Shaping a nanobody against an ester cyclase

A glutamine stands among leucines and isoleucines in one helix of the target, an ester cyclase, its polar amide contrasting with its oily neighbours. The binder is a nanobody with three variable loops, CDR1 to CDR3. Every structure and effect described here comes from a computed prediction of the interface, not from measurement.

Target sequence: MNRFIPGILAVVLGGSALAGTAAGSTTNVSPAVAAAAAAVPDAAVTTADAATRRQHERLTLDWVRLWNGDYRHVDRFIAPDFGMHAALLDGGDGSAVTGPSGLVGLIRQIRGPLPDLHFRVQVGPIIDGDRIVVRWIATGTYAGGFPGATAAVGTDISFEGTDIVRVDHAGRIVEYWLNADTLGLVTQLGVTGG

Starting nanobody: EVQLQASGGGLVQPGGSLRLSCAASGIKVDFATMSWYRQAPGKQREVVATIITGVPPTYQDSVEGRFTISRDMAKNTVYLQMNSLKPEDTAVYFCNARFLFLRGLNYWGQGTQVTVSS

Backbone model:
Amino acid sequence: MNRFIPGILAVVLGGSALAGTAAGSTTNVSPAVAAAAAAVPDAAVTTADAATRRQHERLTLDWVRLWNGDYRHVDRFIAPDFGMHAALLDGGDGSAVTGPSGLVGLIRQIRGPLPDLHFRVQVGPIIDGDRIVVRWIATGTYAGGFPGATAAVGTDISFEGTDIVRVDHAGRIVEYWLNADTLGLVTQLGVTGG
Amino acid sequence: EVQLQASGGGLVQPGGSLRLSCAASGIKVDFATMSWYRQAPGKQREVVATIITGVPPTYQDSVEGRFTISRDMAKNTVYLQMNSLKPEDTAVYFCNARFLFLRGLNYWGQGTQVTVSS
């Protein structure tokens, strides 16, 4: 689905909302009445929602830069009490991945065998309240060192996933849910169990 | 093929020191969760120390302050420096590599015996 831009007013103006305020038989609603109905709650709410959206869009850029190996300033947008949830089939947990340094450690673990790994957004950010959802694709070139991998150095790798993050009251990412196509990744690397 | 080669065990008197080494091949130790475990006679295997890139090492309460886990990435080796050894540290020590995102990727080295006796 396309990235949503706030365009509901443009569609509604062609439909009915302002013209259909149904203020009587005249086709021309008073500009003051129509402006009051259109401007007051929607404009004020849109300005506050726009500021929140801009903040969350900025966090999304910071999040993607982090996953692309830019660890500078991680403490500014990742909460000290950051925690994560991974969708591990064996019931494993992400409890060892805590705080900004734990997250950097995880990212370095993933990026190590794929030093040119590049994440880009396919869908989103989808922003609702304190939640941000991003569907991404990651591409890279295998450089060796992945446990059990039989793929040749130089093998192209591509896999996808979805991140859900929660933003705390200080405006930092505090909670992370990861689903990724790890089967696709290990299949491309030719991973055989130990 | 992943292989973990633990060494450095031996017989030592109480209060002494040993350094265990875990040489890895088929993985890079920086890309894995690396741990030392031990198993005393008649007991279950238990975690002693764990190191993850970017995270402070963690230790079993009974060894904290006495044992230090570390890595040498040039040698692709994990160490356990064991100081102030006690008879209750007597066990076979094992190196382990684990990966958080990959179910079933949990690799064990052969054990190395540590014996602390007067």

All mutations are in the nanobody, and numbering runs sequentially along each chain, without an antibody scheme. Each mutant is compared with the current lead, initially the starting nanobody, which cannot be placed reliably on the target.

Changing phenylalanine 31 to isoleucine in CDR1 and leucine 102 to valine in CDR3 gives a poorer predicted binder. Both side chains stay hydrophobic but become smaller and branch nearer the backbone. Neither design has a dependable pose, so contacts cannot explain the difference. The starting sequence stays.

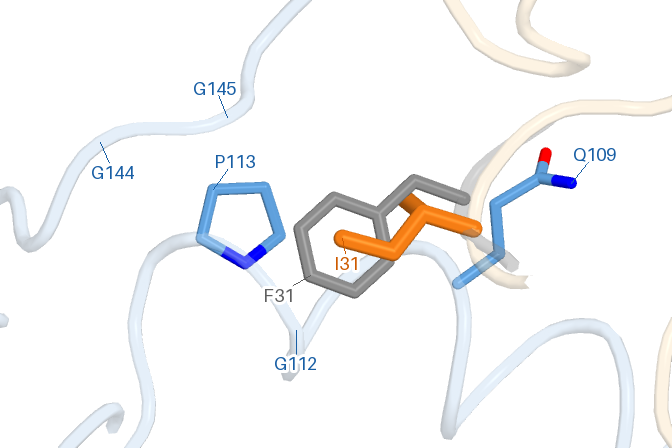
Phenylalanine 31 to isoleucine near target Gln109, Gly112 and Pro113, with the old side chain gray, the new one orange and target residues blue. Only one of the repeated predictions is pictured each time, with dashes for its possible hydrogen bonds; the text goes by what most predictions agree on, which may be fewer bonds.

With phenylalanine 99 to histidine and arginine 103 to proline, both in CDR3, the mutant comes out far ahead in the prediction. A well-defined complex appears. His99 hydrogen-bonds to the backbone of the target's helical glutamine, Gln109, and rests against that residue and the target loop residues Phe146 and Pro147. Pro103 lies against Leu88 and Asp90 in another target loop. Histidine keeps a flat ring while adding hydrogen-bonding nitrogens, and proline may stiffen CDR3, but their contributions cannot be separated. Both are carried forward in the current lead.

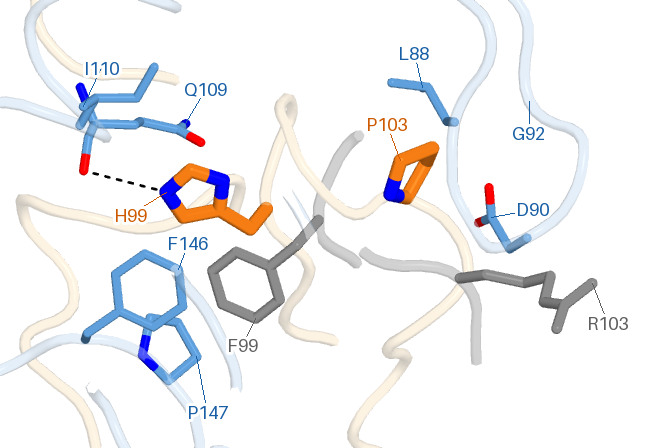
Phenylalanine 99 to histidine and arginine 103 to proline, with target Leu88, Asp90, Gln109, Phe146 and Pro147.

Lysine 28 to isoleucine in CDR1, together with histidine 99 to arginine, makes a much poorer predicted binder. In the lead, Lys28 touches target Gly145 and shares a backbone hydrogen bond with it; the mutant has no reliable placement. Isoleucine could in principle keep a backbone bond, whereas long, charged arginine may fit badly where the histidine ring sat. Either could be responsible, and neither is kept.

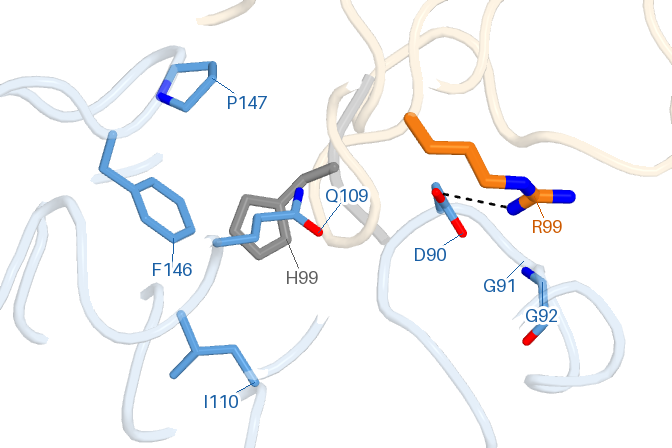
Histidine 99 to arginine, with target Asp90, Gln109, Phe146 and Pro147.

The mutant combining glycine 26 to histidine and phenylalanine 31 to glutamate, both in CDR1, falls far behind in the prediction. The lead's Gly26 only grazes the target loop from Phe146 to Gly148, while Phe31 covers target Gly112, Pro113 and Gly145. After the mutations the pose is uncertain. That glycine and proline patch offers no positive charge to pair with glutamate, though a ring at position 26 could also crowd the loop.

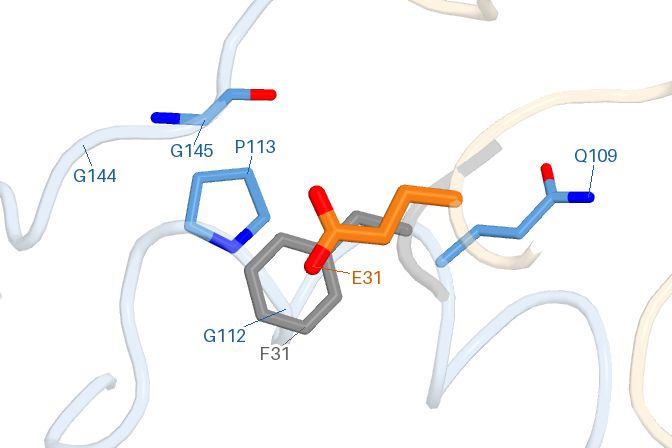
Phenylalanine 31 to glutamate, with target Gly112, Pro113 and Gly145.

Phenylalanine 31 to histidine with histidine 99 to methionine also yields a far poorer predicted binder. No trustworthy complex remains. The ring that covered target Gly112 and Pro113 becomes smaller and more polar, and methionine cannot donate a side-chain hydrogen bond to the target's Gln109 backbone. Both are plausible costs, and the lead is unchanged.

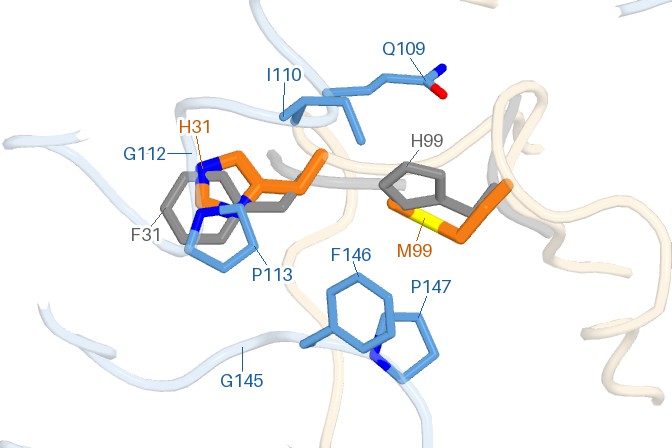
Phenylalanine 31 to histidine and histidine 99 to methionine, with target Gln109, Pro113, Phe146 and Pro147.

Mutating glycine 26 to serine and, in CDR3, phenylalanine 101 to tyrosine puts the design far behind in the prediction. Ser26, like glycine, only brushes the target. Phe101 sat among the target's helical Leu106, Ile110, Thr182 and Leu185, but Tyr101 meets Leu88 and Leu178 instead. Nearby, binder Leu102 trades target Val186 for Leu185, Pro103 trades Leu88 for Leu89, and His99 leaves Pro147. This suggests that the largely hydrophobic pocket accommodates a hydroxyl poorly, although the serine may contribute.

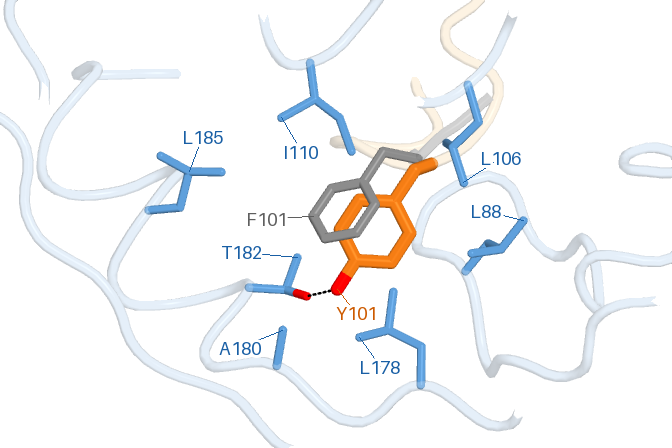
Phenylalanine 101 to tyrosine, with target Leu88, Leu106, Ile110, Leu178, Thr182 and Leu185.

Threonine 33 to histidine in CDR1, paired with phenylalanine 101 to arginine, produces a much poorer predicted binder. The lead's Thr33 hydrogen-bonds to target Gln109, while the mutant cannot be positioned with any certainty. It replaces that small hydroxyl partner with a ring and puts a charge where a pocket residue was. Either might be enough to unseat the nanobody.

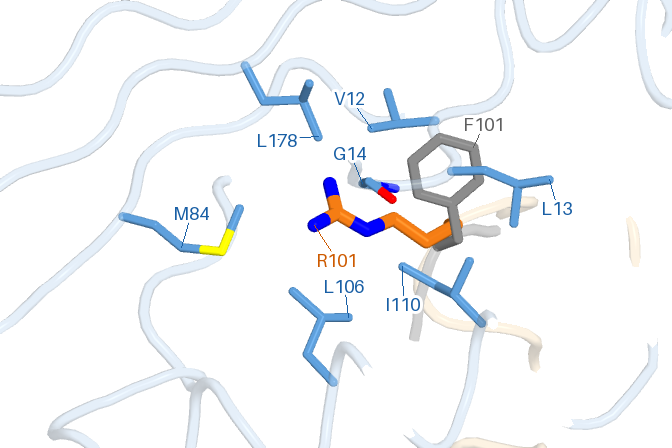
Phenylalanine 101 to arginine, with target Leu106, Ile110 and Leu178.

Phenylalanine 31 to tryptophan, on its own, comes out behind in the prediction. The larger ring still lies over target Gly112 and Pro113 but no longer reaches Gly145. Phenylalanine seems to bridge the target's helix and loop better, so added aromatic area need not improve the fit. Phe31 stays.

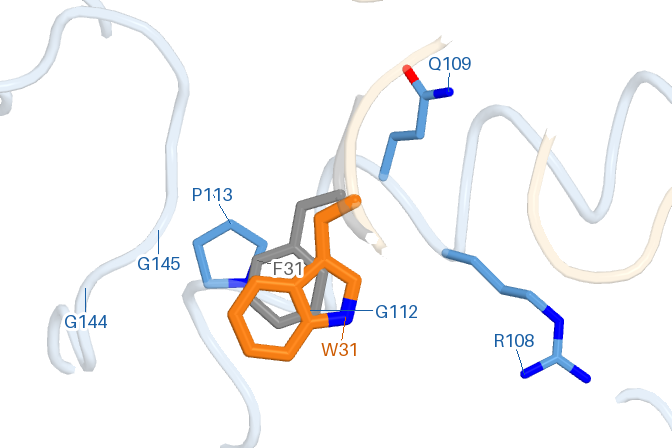
Phenylalanine 31 to tryptophan, with target Gly112, Pro113, Gly144 and Gly145.

The single mutation leucine 102 to phenylalanine gives a far poorer predicted binder. The ring keeps leucine's contacts with target Phe146 and Val186 and adds Pro6 and Thr182, while binder Leu105 reaches target Val191. However, His99 loses its hydrogen bond to the target's Gln109 backbone, binder Gly104 loses its backbone bond to target Asp90, and Phe101 leaves target Leu185. The extra bulk probably displaces CDR3, and the new contacts do not compensate.

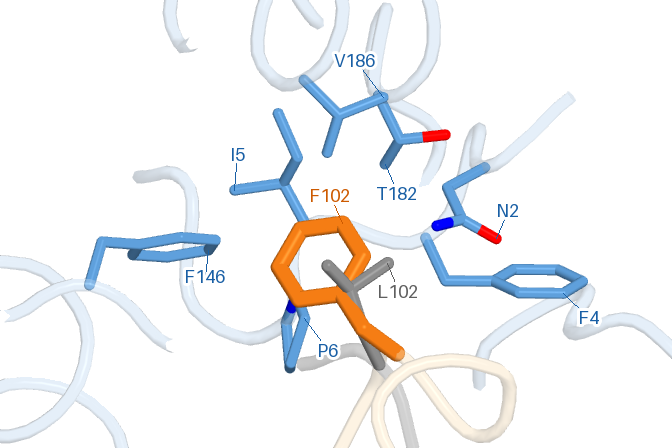
Leucine 102 to phenylalanine, with target Pro6, Phe146, Thr182 and Val186.

Alanine 32 to phenylalanine, in CDR1, lands far behind in the prediction. Alanine only skims target Gln109, whereas the ring presses against target Pro147. Binder Ile52 and Leu105 gain contacts with target Gly105 and Phe146, respectively. But Lys28 loses both its contact and its backbone bond with target Gly145, and His99 parts from Phe146. The ring appears to wedge the nanobody away from this target loop.

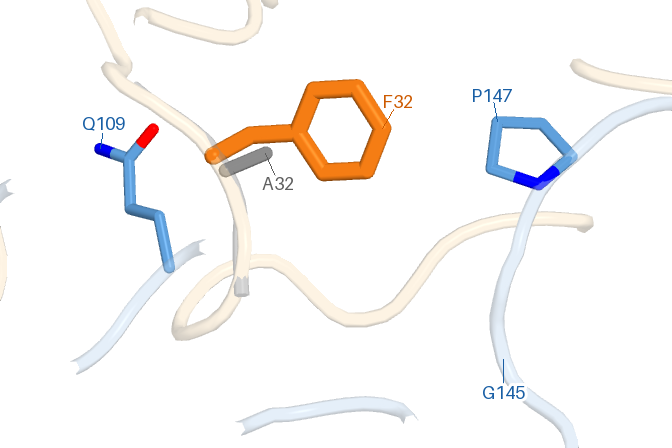
Alanine 32 to phenylalanine, with target Gln109, Gly145 and Pro147.

Histidine 99 to glutamate, alone, results in a much poorer predicted binder. The mutant has no convincing pose, and this time the loss can be assigned to position 99. A carboxylate cannot donate a hydrogen bond to a backbone carbonyl and is a poor neighbour for target Phe146 and Pro147. The position likely needs histidine's combination of a compact ring and a donor.

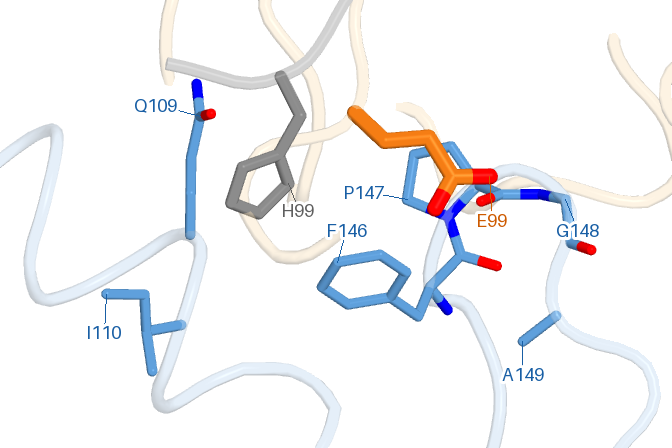
Histidine 99 to glutamate, laid onto the earlier design's pose, with target Gln109, Phe146 and Pro147.

Isoleucine 27 to phenylalanine and threonine 33 to arginine, both in CDR1, leave the mutant far behind in the prediction. Phe27 touches target Pro147 as isoleucine did, but Arg33 makes only a glancing contact with target Gln109 where threonine made a hydrogen bond. The nanobody shifts, bringing its Val55 against target Gly102. His99 detaches from Gln109, and binder Leu100 loses its backbone bond to that residue. The long arginine is the likelier cause, though it is not tested alone.

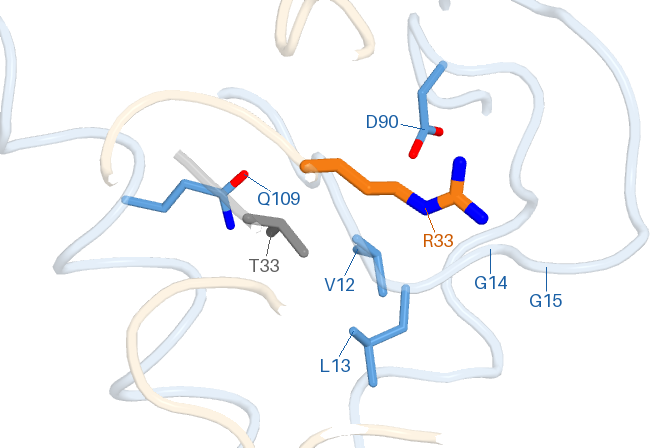
Threonine 33 to arginine, with target Asp90 and Gln109.

Phenylalanine 101 to leucine, by itself, makes a better predicted binder. Leucine keeps the contacts with target Ile110 and Thr182 and gives up those with Leu106 and Leu185, so the contacts alone do not explain the gain. A smaller, nonpolar side chain may settle into the pocket with less strain, which would also fit the results for the tyrosine and arginine mutants. Leu101 joins His99 and Pro103 in the current lead.

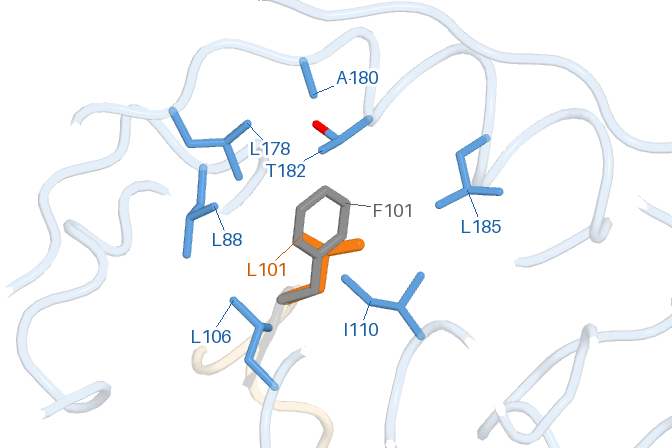
Phenylalanine 101 to leucine, with target Leu106, Ile110, Thr182 and Leu185.

Introduced into this lead, alanine 32 to phenylalanine comes out far behind in the prediction. Light contact with target Gln109 and Pro147 becomes firm contact with Pro147, and binder Ile52 again meets target Gly105. As before, Lys28 loses its bond to target Gly145 and His99 leaves Phe146; binder Leu102 also leaves target Val186. The smaller residue at 101 evidently does not make room for the ring.

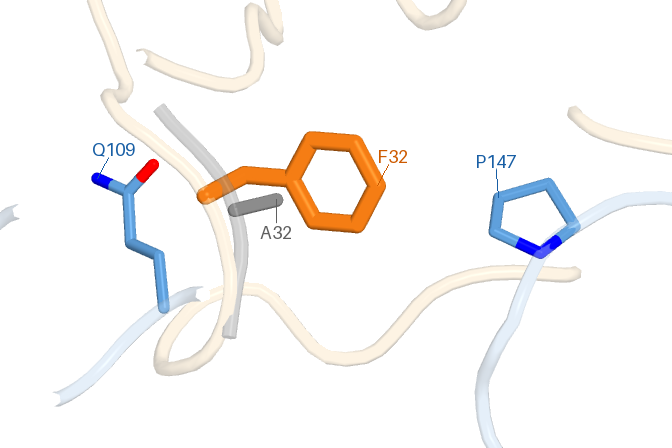
Alanine 32 to phenylalanine in the Leu101 design, with target Gln109 and Pro147.

Combining phenylalanine 31 to tryptophan with alanine 32 to phenylalanine gives a far poorer predicted binder. Trp31 keeps phenylalanine's contacts and adds target Gly144, and Phe32 again leans on target Pro147. Binder Leu102 and Leu105 pick up target Thr182 and Phe146, respectively. Yet the backbone bonds from Lys28 to target Gly145 and from Gly104 to target Asp90 disappear, as does the contact of His99 with Phe146. The pattern largely repeats that of Phe32 alone, and tryptophan does not rescue it.

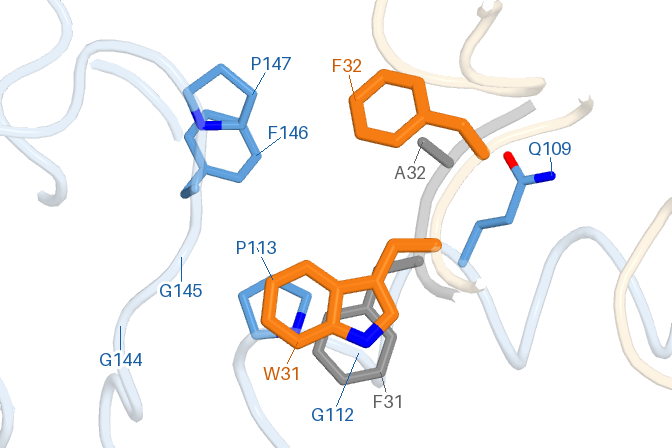
Phenylalanine 31 to tryptophan and alanine 32 to phenylalanine, with target Gly112, Pro113, Gly144, Gly145 and Pro147.

The best design overall carries phenylalanine 99 to histidine, phenylalanine 101 to leucine and arginine 103 to proline. It is a far better predicted binder than the start and has a confidently modelled interface.

Final nanobody: EVQLQASGGGLVQPGGSLRLSCAASGIKVDFATMSWYRQAPGKQREVVATIITGVPPTYQDSVEGRFTISRDMAKNTVYLQMNSLKPEDTAVYFCNARHLLLPGLNYWGQGTQVTVSS

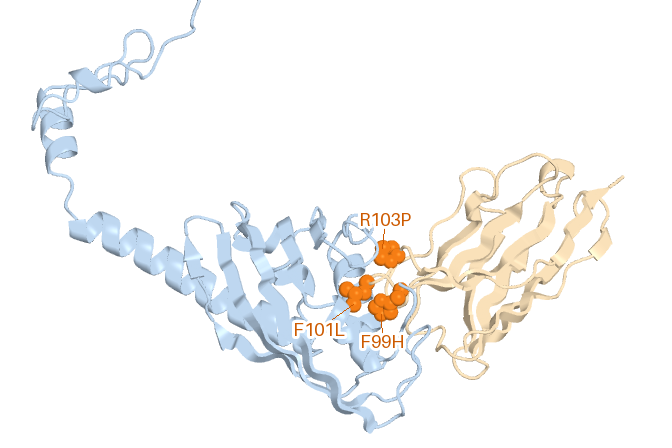
The final complex, with the target pale blue, the nanobody pale orange and the side chains that differ from the start as orange spheres.

The predictions favor a binder organized around target Gln109, with hydrogen bonds from His99, the small Thr33 and the backbone of Leu100. They favor moderately sized hydrophobic side chains in CDR3: Leu101 against target Ile110 and Thr182, and Leu102 against Phe146 and Val186. Pro103, tested only alongside His99, lies by target Leu88 and Asp90, while the binder's Gly104 backbone bonds to Asp90. In CDR1, they favor phenylalanine at 31 over the target's glycine and proline patch, and a small residue at 32 that lets the Lys28 backbone reach target Gly145.

They disfavor glutamate at 99, tryptophan at 31 and phenylalanine at 32 or 102. Less certainly, since these come in pairs of mutations, they disfavor other replacements of His99, polar or charged residues at 31 and 101, and larger ones at 33. On this surface, added bulk repeatedly gains contacts at the expense of hydrogen bonds, and the predictions favor keeping the bonds.